Side-chain requirements of a nanobody designed against a plasmid stabilization system protein

The starting design is a nanobody (VHH) modelled against a plasmid stabilization system protein from Cyanobacteriota, with all three CDRs resting on a surface of helices and a strand.

Target sequence: MSYSVEFTLDATAEIEALTPTIQERILRKVRWLLDNFEQVNHQALSANLSGLFKLRVGDYRVIYSFVITEKRIIIHKVGHRSSIYS

Starting design: EVQLVESGGGLVQPGGSLTLSCAASGSSFLLLTMAWYRQAPGKKRELVAGINIFGFTKYMDSVKGRFTISRDNAKNSVYLQMNSLRAEDTAVYYCTATRFRTTRGGLEDYWGQGTLVTVSS

This is the structural model for those sequences.
């Protein structure tokens, strides 16, 4: 019984714009997040006014939220740490 | 655009084995969920096995333990190892690819031409 993962249109476009090497690293880290979801200390984005969390992948960040009762993760944005918060 | 070419189908005796292969061409194989569907005469198409962009697999109940789906991202290929074949496995098998799911839709399916598997004594 595993979490489902959905991507927003923005996240899809952002991932597709990355090199295959970076795409693979991001997918591996998201796989790790799924495999360890119940044990991870999810790192809130800022003061977390919106229920958003960040996952670090080298210089890149994956911004996500989740609904525990539905076992659903939503990936909202993917980008370089220097630009993703704009 | 993604093009899918299946191979490996044929005639096999009950209890035998076959490996189906599917070569994908086009872009972004890493970002495609791959699956095998089958359709027997007079029946609706059914999902046999799938492997998503993260490498997680799923199987229809009747093939669990007998079939194994795998992907080789370096070769842009997906495989279906079919063991302990039965008469009810006779069908045309289709390789499919789907872009990863979005919250607003926009999923697209690509289908191969199909490869016939006949299990008969």
């Amino acid at each position: 019984m595993s979490y489902s993962v959905e991507f927003t249109l923005d996240a899809t476009a952002e991932i597709e714009a990355l090199t295959p090497t970076i795409q693979e690293r991001i997918l591996r880290k998201v796989r790790w997040l799924l495999d360890n979801f119940e044990q991870v200390n999810h790192q809130a984005l800022s003061a977390n006014l919106s229920g958003l969390f960040k996952l670090r992948v080298g210089d890149y960040r994956v911004i996500y939220s989740f609904v525990i009762t539905e076992k659903r993760i939503i990936i909202h944005k993917v980008g370089h740490r220097s630009s993703i918060y704009s | 655009e993604v093009q899918l070419v299946e191979s490996g189908g044929g005639l096999v005796q009950p209890g035998g084995s076959l490996t189906l292969s599917c070569a994908a061409s086009g872009s972004s194989f890493l970002l495609l969920t791959m699956a095998w569907y089958r359709q027997a005469p007079g029946k609706k198409r059914e999902l046999v096995a799938g492997i998503n962009i993260f490498g997680f697999t799923k199987y229809m109940d009747s093939v669990k333990g007998r079939f194994t789906i795998s992907r080789d991202n370096a070769k842009n290929s997906v495989y279906l190892q079919m063991n302990s074949l039965r008469a009810e496995d006779t069908a045309v098998y289709y390789c499919t690819a789907t872009r990863f799911r979005t919250t607003r839709g926009g999923l697209e399916d690509y289908w191969g031409q199909g490869t016939l598997v006949t299990v008969s004594s």

Numbering is sequential along each chain and follows no antibody scheme. In CDR1, L30 lies against target P20 and E24, and L31 against target I15, E16 and Q23. In CDR2, I53 meets target F7 and L27, and F56 meets target R31 and L34. F54 covers a hydrophobic patch of target V5, F7, L27, V30 and L34, while its backbone hydrogen-bonds to target R31. In CDR3, R99 forms a salt bridge with target E16, F100 touches target F7 and T12, R101 and T103 make backbone hydrogen bonds with target F7, and T102 and R104 rest on target L9. All structures and outcomes here are computed predictions, untested by experiment.

1. Predicted binding with L31→Y/F54→Y worsens sharply. Both original residues sit against largely nonpolar surfaces, where a tyrosine hydroxyl may be hard to accommodate. The mutant cannot be placed reliably on the target, so this remains an inference.

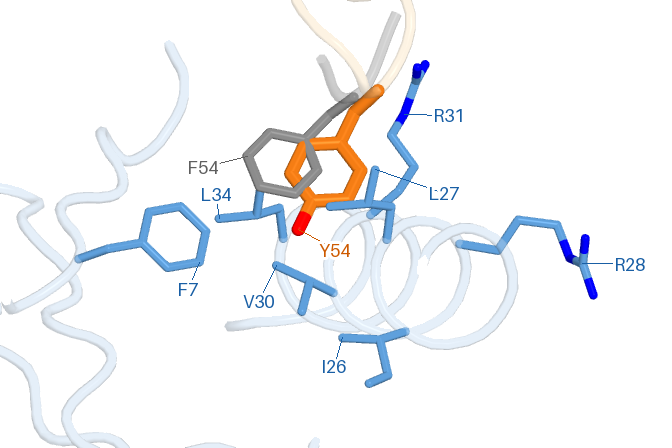
Binder F54→Y, overlaid on the earlier pose near target F7, L27, V30 and L34, with the old side chain gray, the new one orange and target residues blue. Each close-up shows one of several predicted models, with close polar atoms joined by dashes; the discussion ignores those that don't recur across predictions.

2. For F54→M/T102→M, the computed verdict is a large loss. Methionine is hydrophobic but lacks the flat ring that spans the patch around target L27, and it is longer than the threonine beside target L9. No dependable pose emerges, and either change could be responsible.

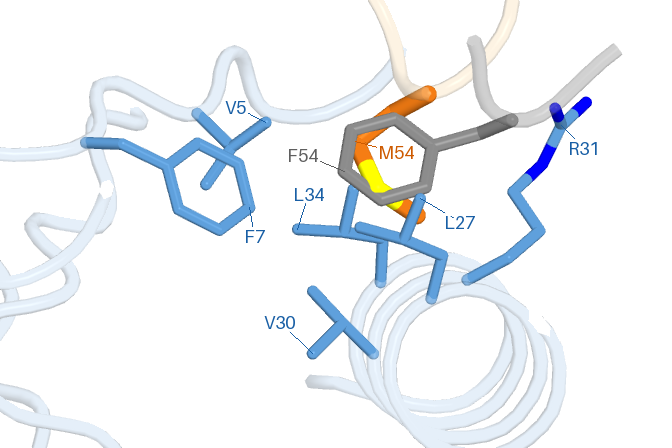
Binder F54→M among target V5, F7, L27, V30, R31 and L34.

3. The F56→V/T103→V mutant's engagement with the target is predicted to fade greatly. Valine may be too short to reach target R31 and L34 as F56 does. T103 bonds to target F7 through its backbone, which valine could also do, but the mutant's placement is too uncertain to tell.

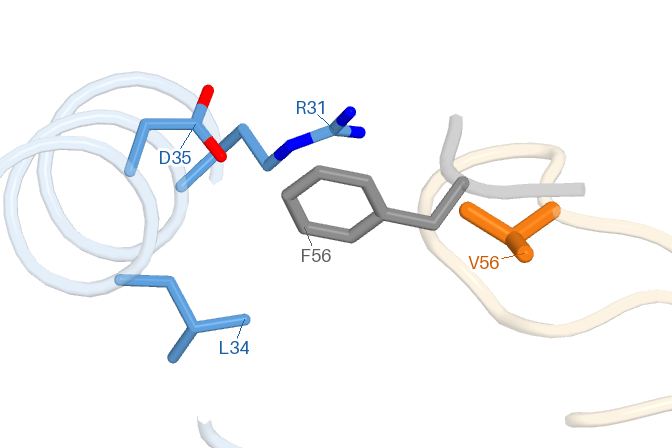
Binder F56→V beside target R31, L34 and D35.

4. Bearing L31→Q/F56→Y, the binder is expected to bind much less strongly. The changes add polar groups where nonpolar side chains meet target I15 and L34, respectively. Burying such groups without partners is generally costly, although no trustworthy pose is available to confirm that here.

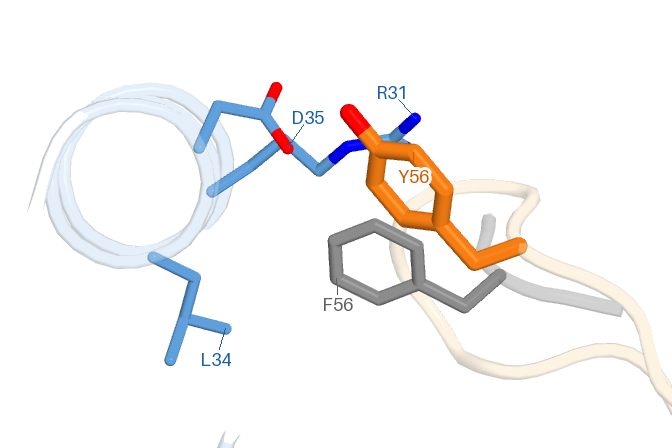
Binder F56→Y, overlaid on the earlier pose beside target R31, L34 and D35.

5. If I53→R/F56→Y is tested, it should come out far behind the best design so far. Arginine brings a charge to the position facing target F7 and L27, a plausible mismatch. The binder finds no settled placement, and the tyrosine's share in that is unknown.

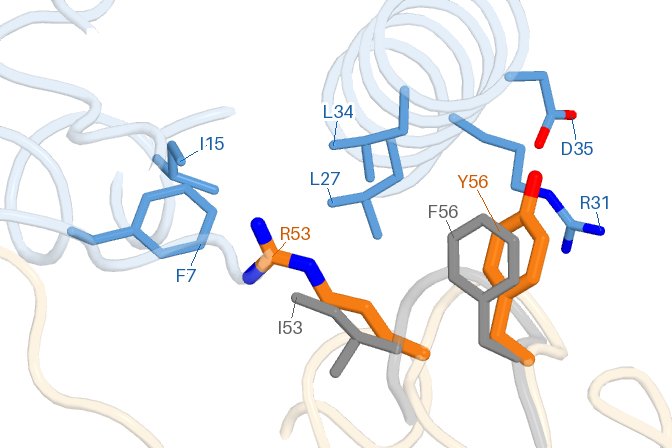
Binder I53→R/F56→Y, overlaid on the earlier pose near target F7, L27, R31 and L34.

6. Predicted binding with R99→K/F100→I improves. K99 gives up the salt bridge to target E16, and I100 keeps target F7 but not T12. Binder F54 also loses target F7, and binder F56 loses target L34. These losses do not explain the gain. Both changes are carried forward.

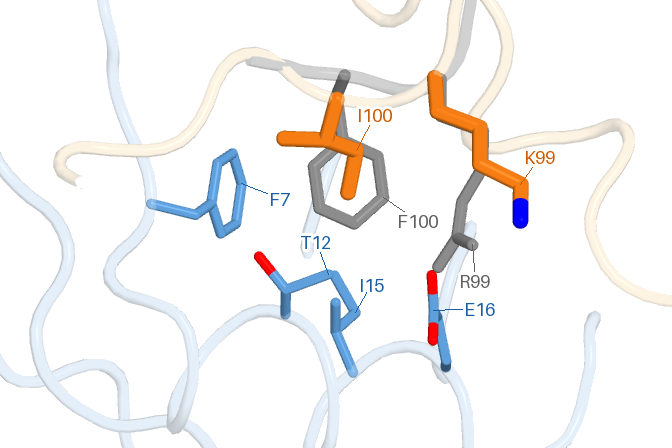
Binder R99→K/F100→I near target F7, T12, I15 and E16.

7. For I53→V/R101→N, the computed verdict is roughly neutral. V53 keeps target L27 but loses F7, which binder F54 regains. R101, here salt-bridged to target E6 and backbone-bonded to F7, gives way to an asparagine that simply rests on F7. Binder T102 and T103 also lose contacts, suggesting that this stretch contributes little. Neither change is kept.

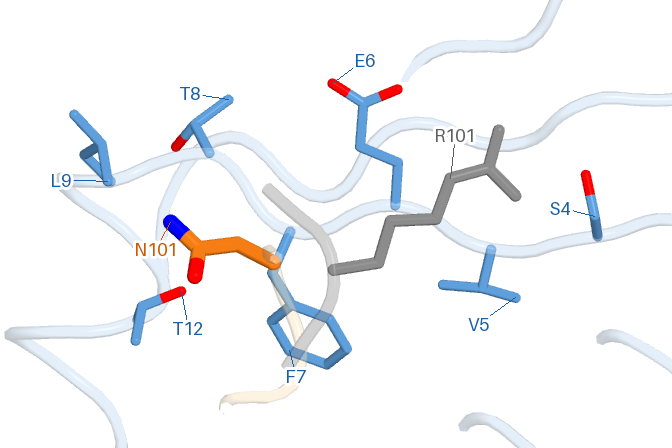
Binder R101→N alongside target E6, F7, T8 and L9.

8. The F54→L/R104→P mutant's engagement likely fades, according to the prediction. Leucine retains target V5, L27 and V30 and the hydrogen bond to R31, but no longer packs against R31 or L34. Proline leaves target L9, and CDR3 loses its backbone bonds to target F7. New contacts from binder F56 and T102 apparently do not compensate.

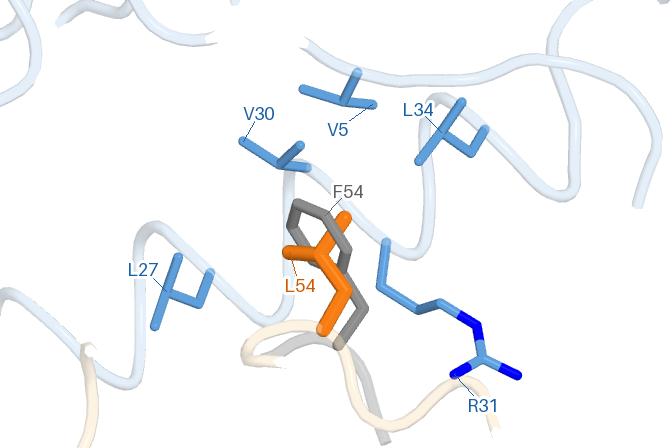
Binder F54→L among target V5, L27, V30, R31 and L34.

9. Bearing L31→F/R101→A, the binder is expected to bind far less strongly. L31 fits among target I15, E16, Q23 and L27, where a ring may be too bulky. Alanine cannot form the salt bridge to target E6, but mutant 7 tolerates that loss. Suspicion therefore falls on position 31, though no reliable pose supports it.

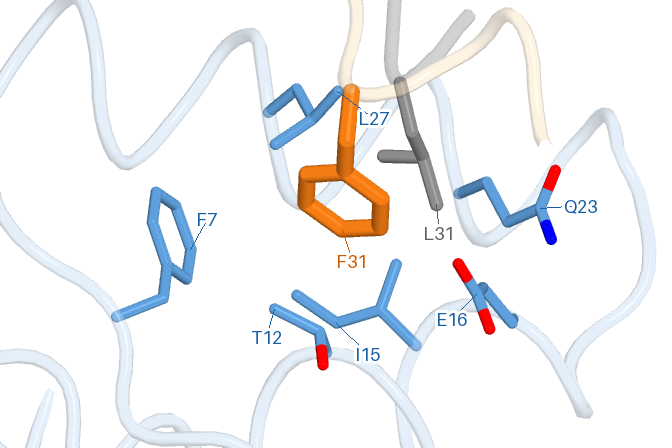
Binder L31→F near target I15, E16, Q23 and L27.

10. If I53→V/F54→L is tested, it should fall far behind the best design so far. V53 only grazes target F7 and L27, and L54 cedes target L34 to binder F56. Contacts in CDR1 and CDR3 also lapse. Shrinking both neighbours probably leaves the hydrophobic patch underfilled.

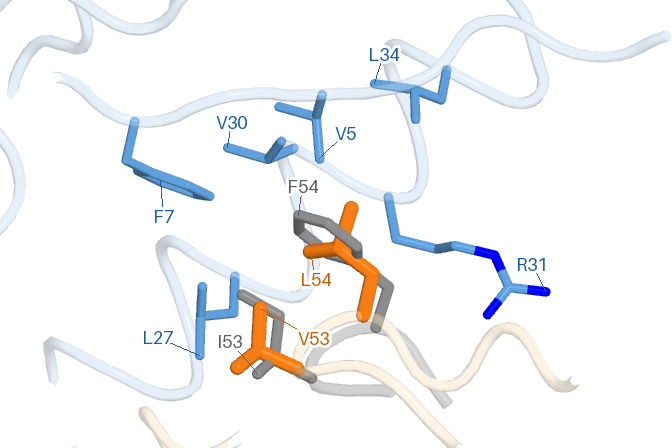
Binder I53→V/F54→L near target V5, F7, L27 and L34.

11. Modelled binding with F54→W/T102→V worsens greatly. Tryptophan may be too large for the space phenylalanine occupies between target V5 and L34, whereas valine roughly preserves threonine's shape beside target L9. Without a credible pose, the two effects cannot be told apart.

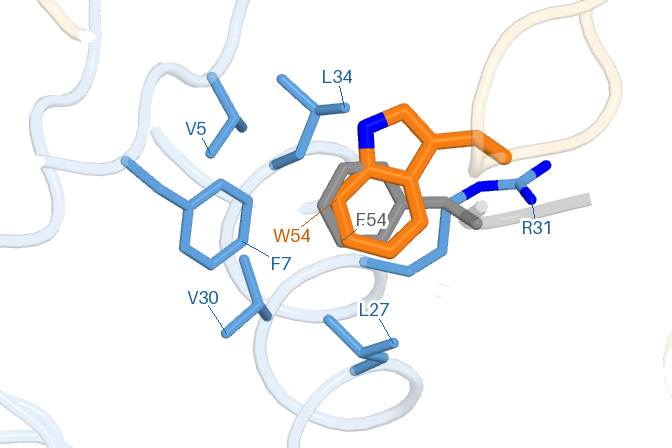
Binder F54→W among target V5, F7, L27, V30, R31 and L34.

12. For R101→N/R104→P, the computed verdict is a gain. N101 gives up the bonds to target E6 and F7 and only brushes F7, L9 and T12. P104 leaves target L9, and binder T102 and T103 disengage too. The contacts do not account for the result, and each change has appeared earlier, with another partner, without a gain. Both are carried forward.

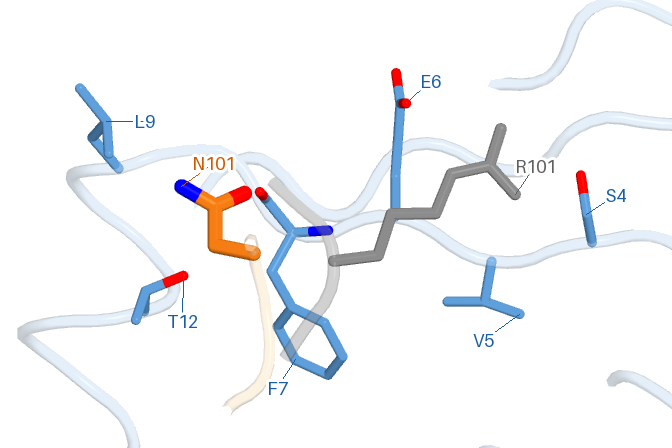
Binder R101→N alongside target E6, F7, L9 and T12.

13. On this new background, the I53→V/F54→L mutant's engagement is predicted to fade steeply. V53 retains only a glancing contact with target L27, L54 loses target F7 and L34, and binder L31 slips off target L27. The agreement with mutant 10 suggests that CDR2 needs its bulk with either version of CDR3.

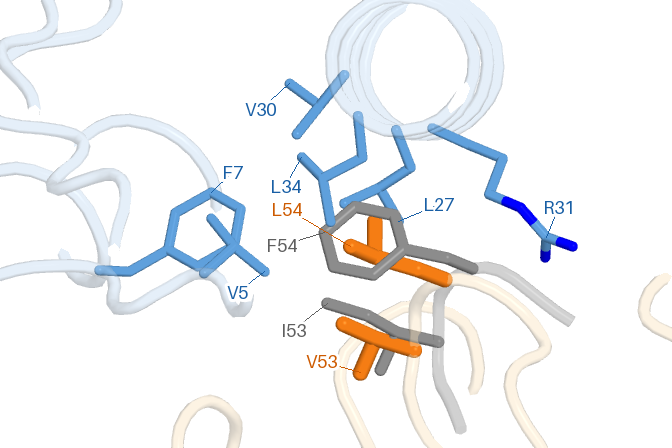
Binder I53→V/F54→L near target F7, L27, V30 and L34.

14. Bearing F54→L/E108→Y, the binder is expected to bind less strongly. Leucine loses the packing against target F7, R31 and L34, while binder position 108 makes no lasting contact before or after. The missing ring is the likelier cause. As in mutant 8, which also keeps I53, the loss is milder than when both CDR2 residues shrink.

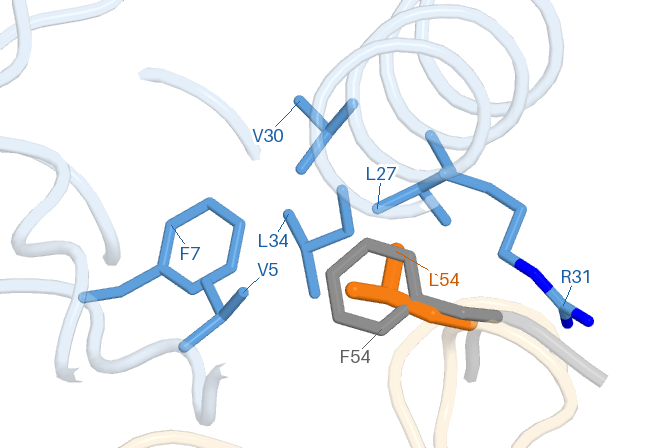
Binder F54→L among target V5, F7, L27, V30, R31 and L34.

15. If T98→G/T103→K is tested, it should come out behind the best design so far. Neither position holds a steady contact before or after, and binder N101 actually gains packing and a hydrogen bond with target F7. The contacts leave the loss unexplained, although glycine might loosen the base of CDR3.

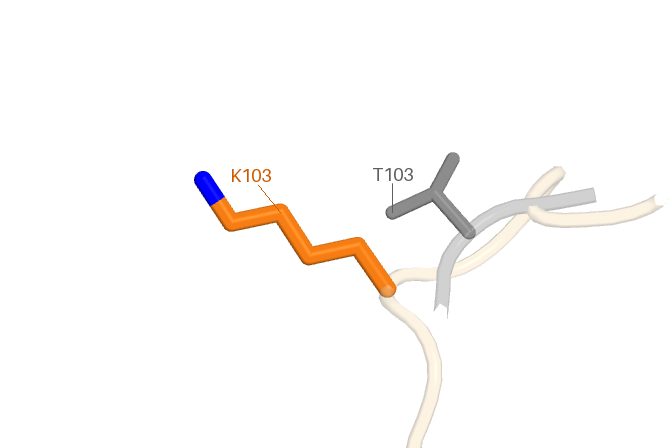
Binder T103→K, with no target residue close enough to be drawn.

16. Predicted binding with L31→G/I53→Q worsens severely. Glycine forfeits the contacts with target I15, E16, Q23 and L27, and glutamine leaves target F7 and L27 to skim V5. The binder adopts a different pose, suggesting that one or both original hydrophobic residues help set its orientation.

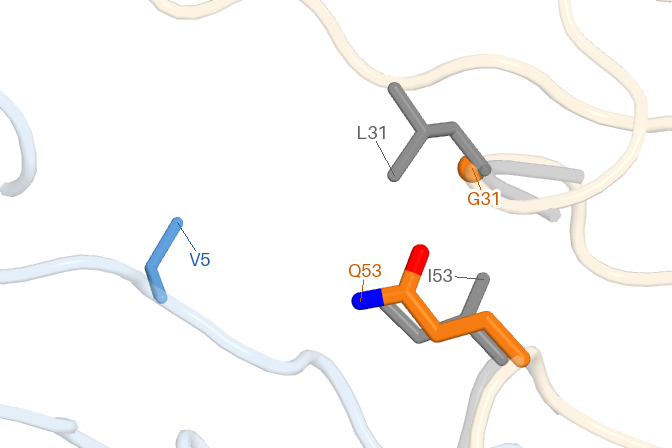
Binder L31→G/I53→Q near target V5, with the old binder overlaid on the new pose.

17. For L30→K/I53→F, the computed verdict is a large loss. Lysine could in principle pair with target E24, but may sacrifice leucine's fit against P20, while phenylalanine may crowd target F7 and L27. The mutant has no convincing placement to decide between these explanations.

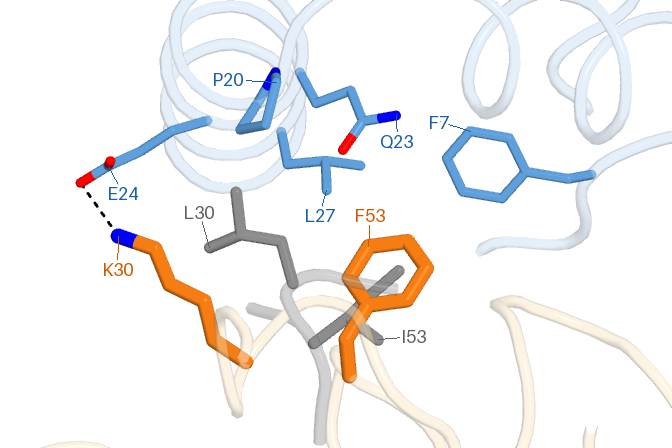
Binder L30→K/I53→F near target F7, P20, E24 and L27.

18. The I53→Y/F54→Y mutant's engagement is predicted to fade drastically. Both original residues touch target F7 and L27, and the tyrosines add bulk and hydroxyl groups over this nonpolar centre. Crowding and buried polarity are both plausible, but the pose is unresolved.

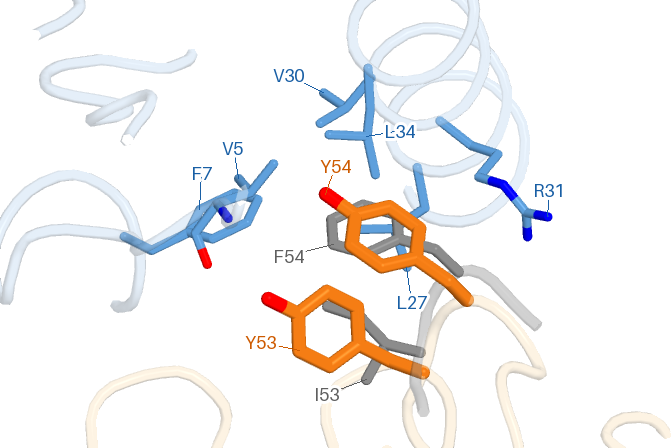
Binder I53→Y/F54→Y near target V5, F7, L27 and L34.

19. Bearing F56→W/I100→N, the binder is expected to bind much less strongly. W56 trades target R31 for L34, and N100 replaces packing against target F7 and T12 with hydrogen bonds. Binder K99 and T102 gain polar links to target E16 and V5, but binder L30, L31 and I53 lose target P20, Q23 and L27, respectively. The added bonds apparently cannot replace the lost packing.

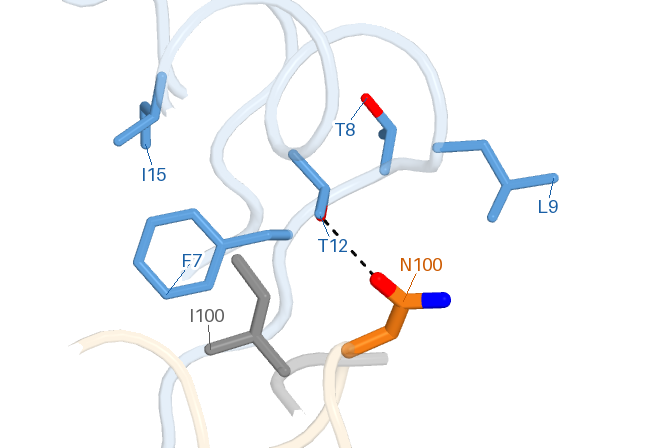
Binder I100→N near target F7, T8, L9, T12 and I15.

The best design overall is mutant 12, which carries R99→K/F100→I/R101→N/R104→P. It is predicted to bind far better than the starting design, and its interface is modelled with moderate confidence.

Final design: EVQLVESGGGLVQPGGSLTLSCAASGSSFLLLTMAWYRQAPGKKRELVAGINIFGFTKYMDSVKGRFTISRDNAKNSVYLQMNSLRAEDTAVYYCTATKINTTPGGLEDYWGQGTLVTVSS

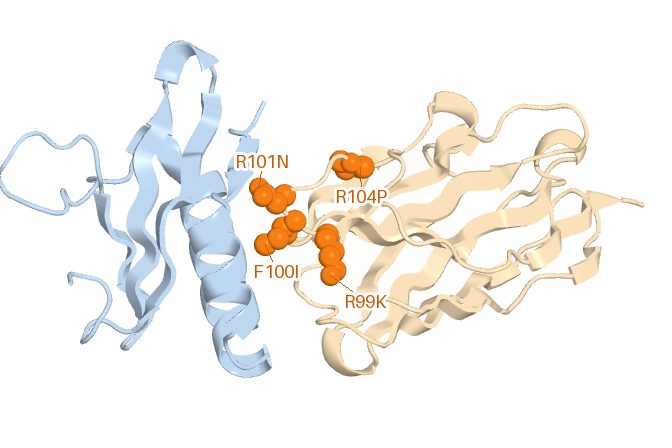
The final complex, with the target pale blue, the binder pale orange and the side chains that differ from the start as orange spheres.

The predictions favor a binder that covers the nonpolar surface around target F7 and L27 with closely sized hydrophobic side chains. Because every mutant pairs two changes, preferences at single positions are inferred. Binder position 54 has the broadest reach and appears to need phenylalanine, since every mutant with leucine, methionine, tyrosine or tryptophan there fares worse. Position 53 favors isoleucine, with valine tolerated only in a mutant that keeps F54. Leucine suits position 31, against target I15, E16, Q23 and L27. At the rim, binder L30 rests on target P20 and E24, binder F56 on target R31, and binder S28 hydrogen-bonds to target Q23.

In CDR3, the predictions favor a hydrophobic I100 against target F7 and T12, accompanied by K99, N101 and P104, which make little direct contact. The loop's salt bridges and backbone pairing with the target strand appear dispensable. The changes to avoid are polar or bulkier residues at binder positions 31, 53 and 54, shrinking 53 and 54 together, and adding hydrogen bonds at the expense of hydrophobic packing.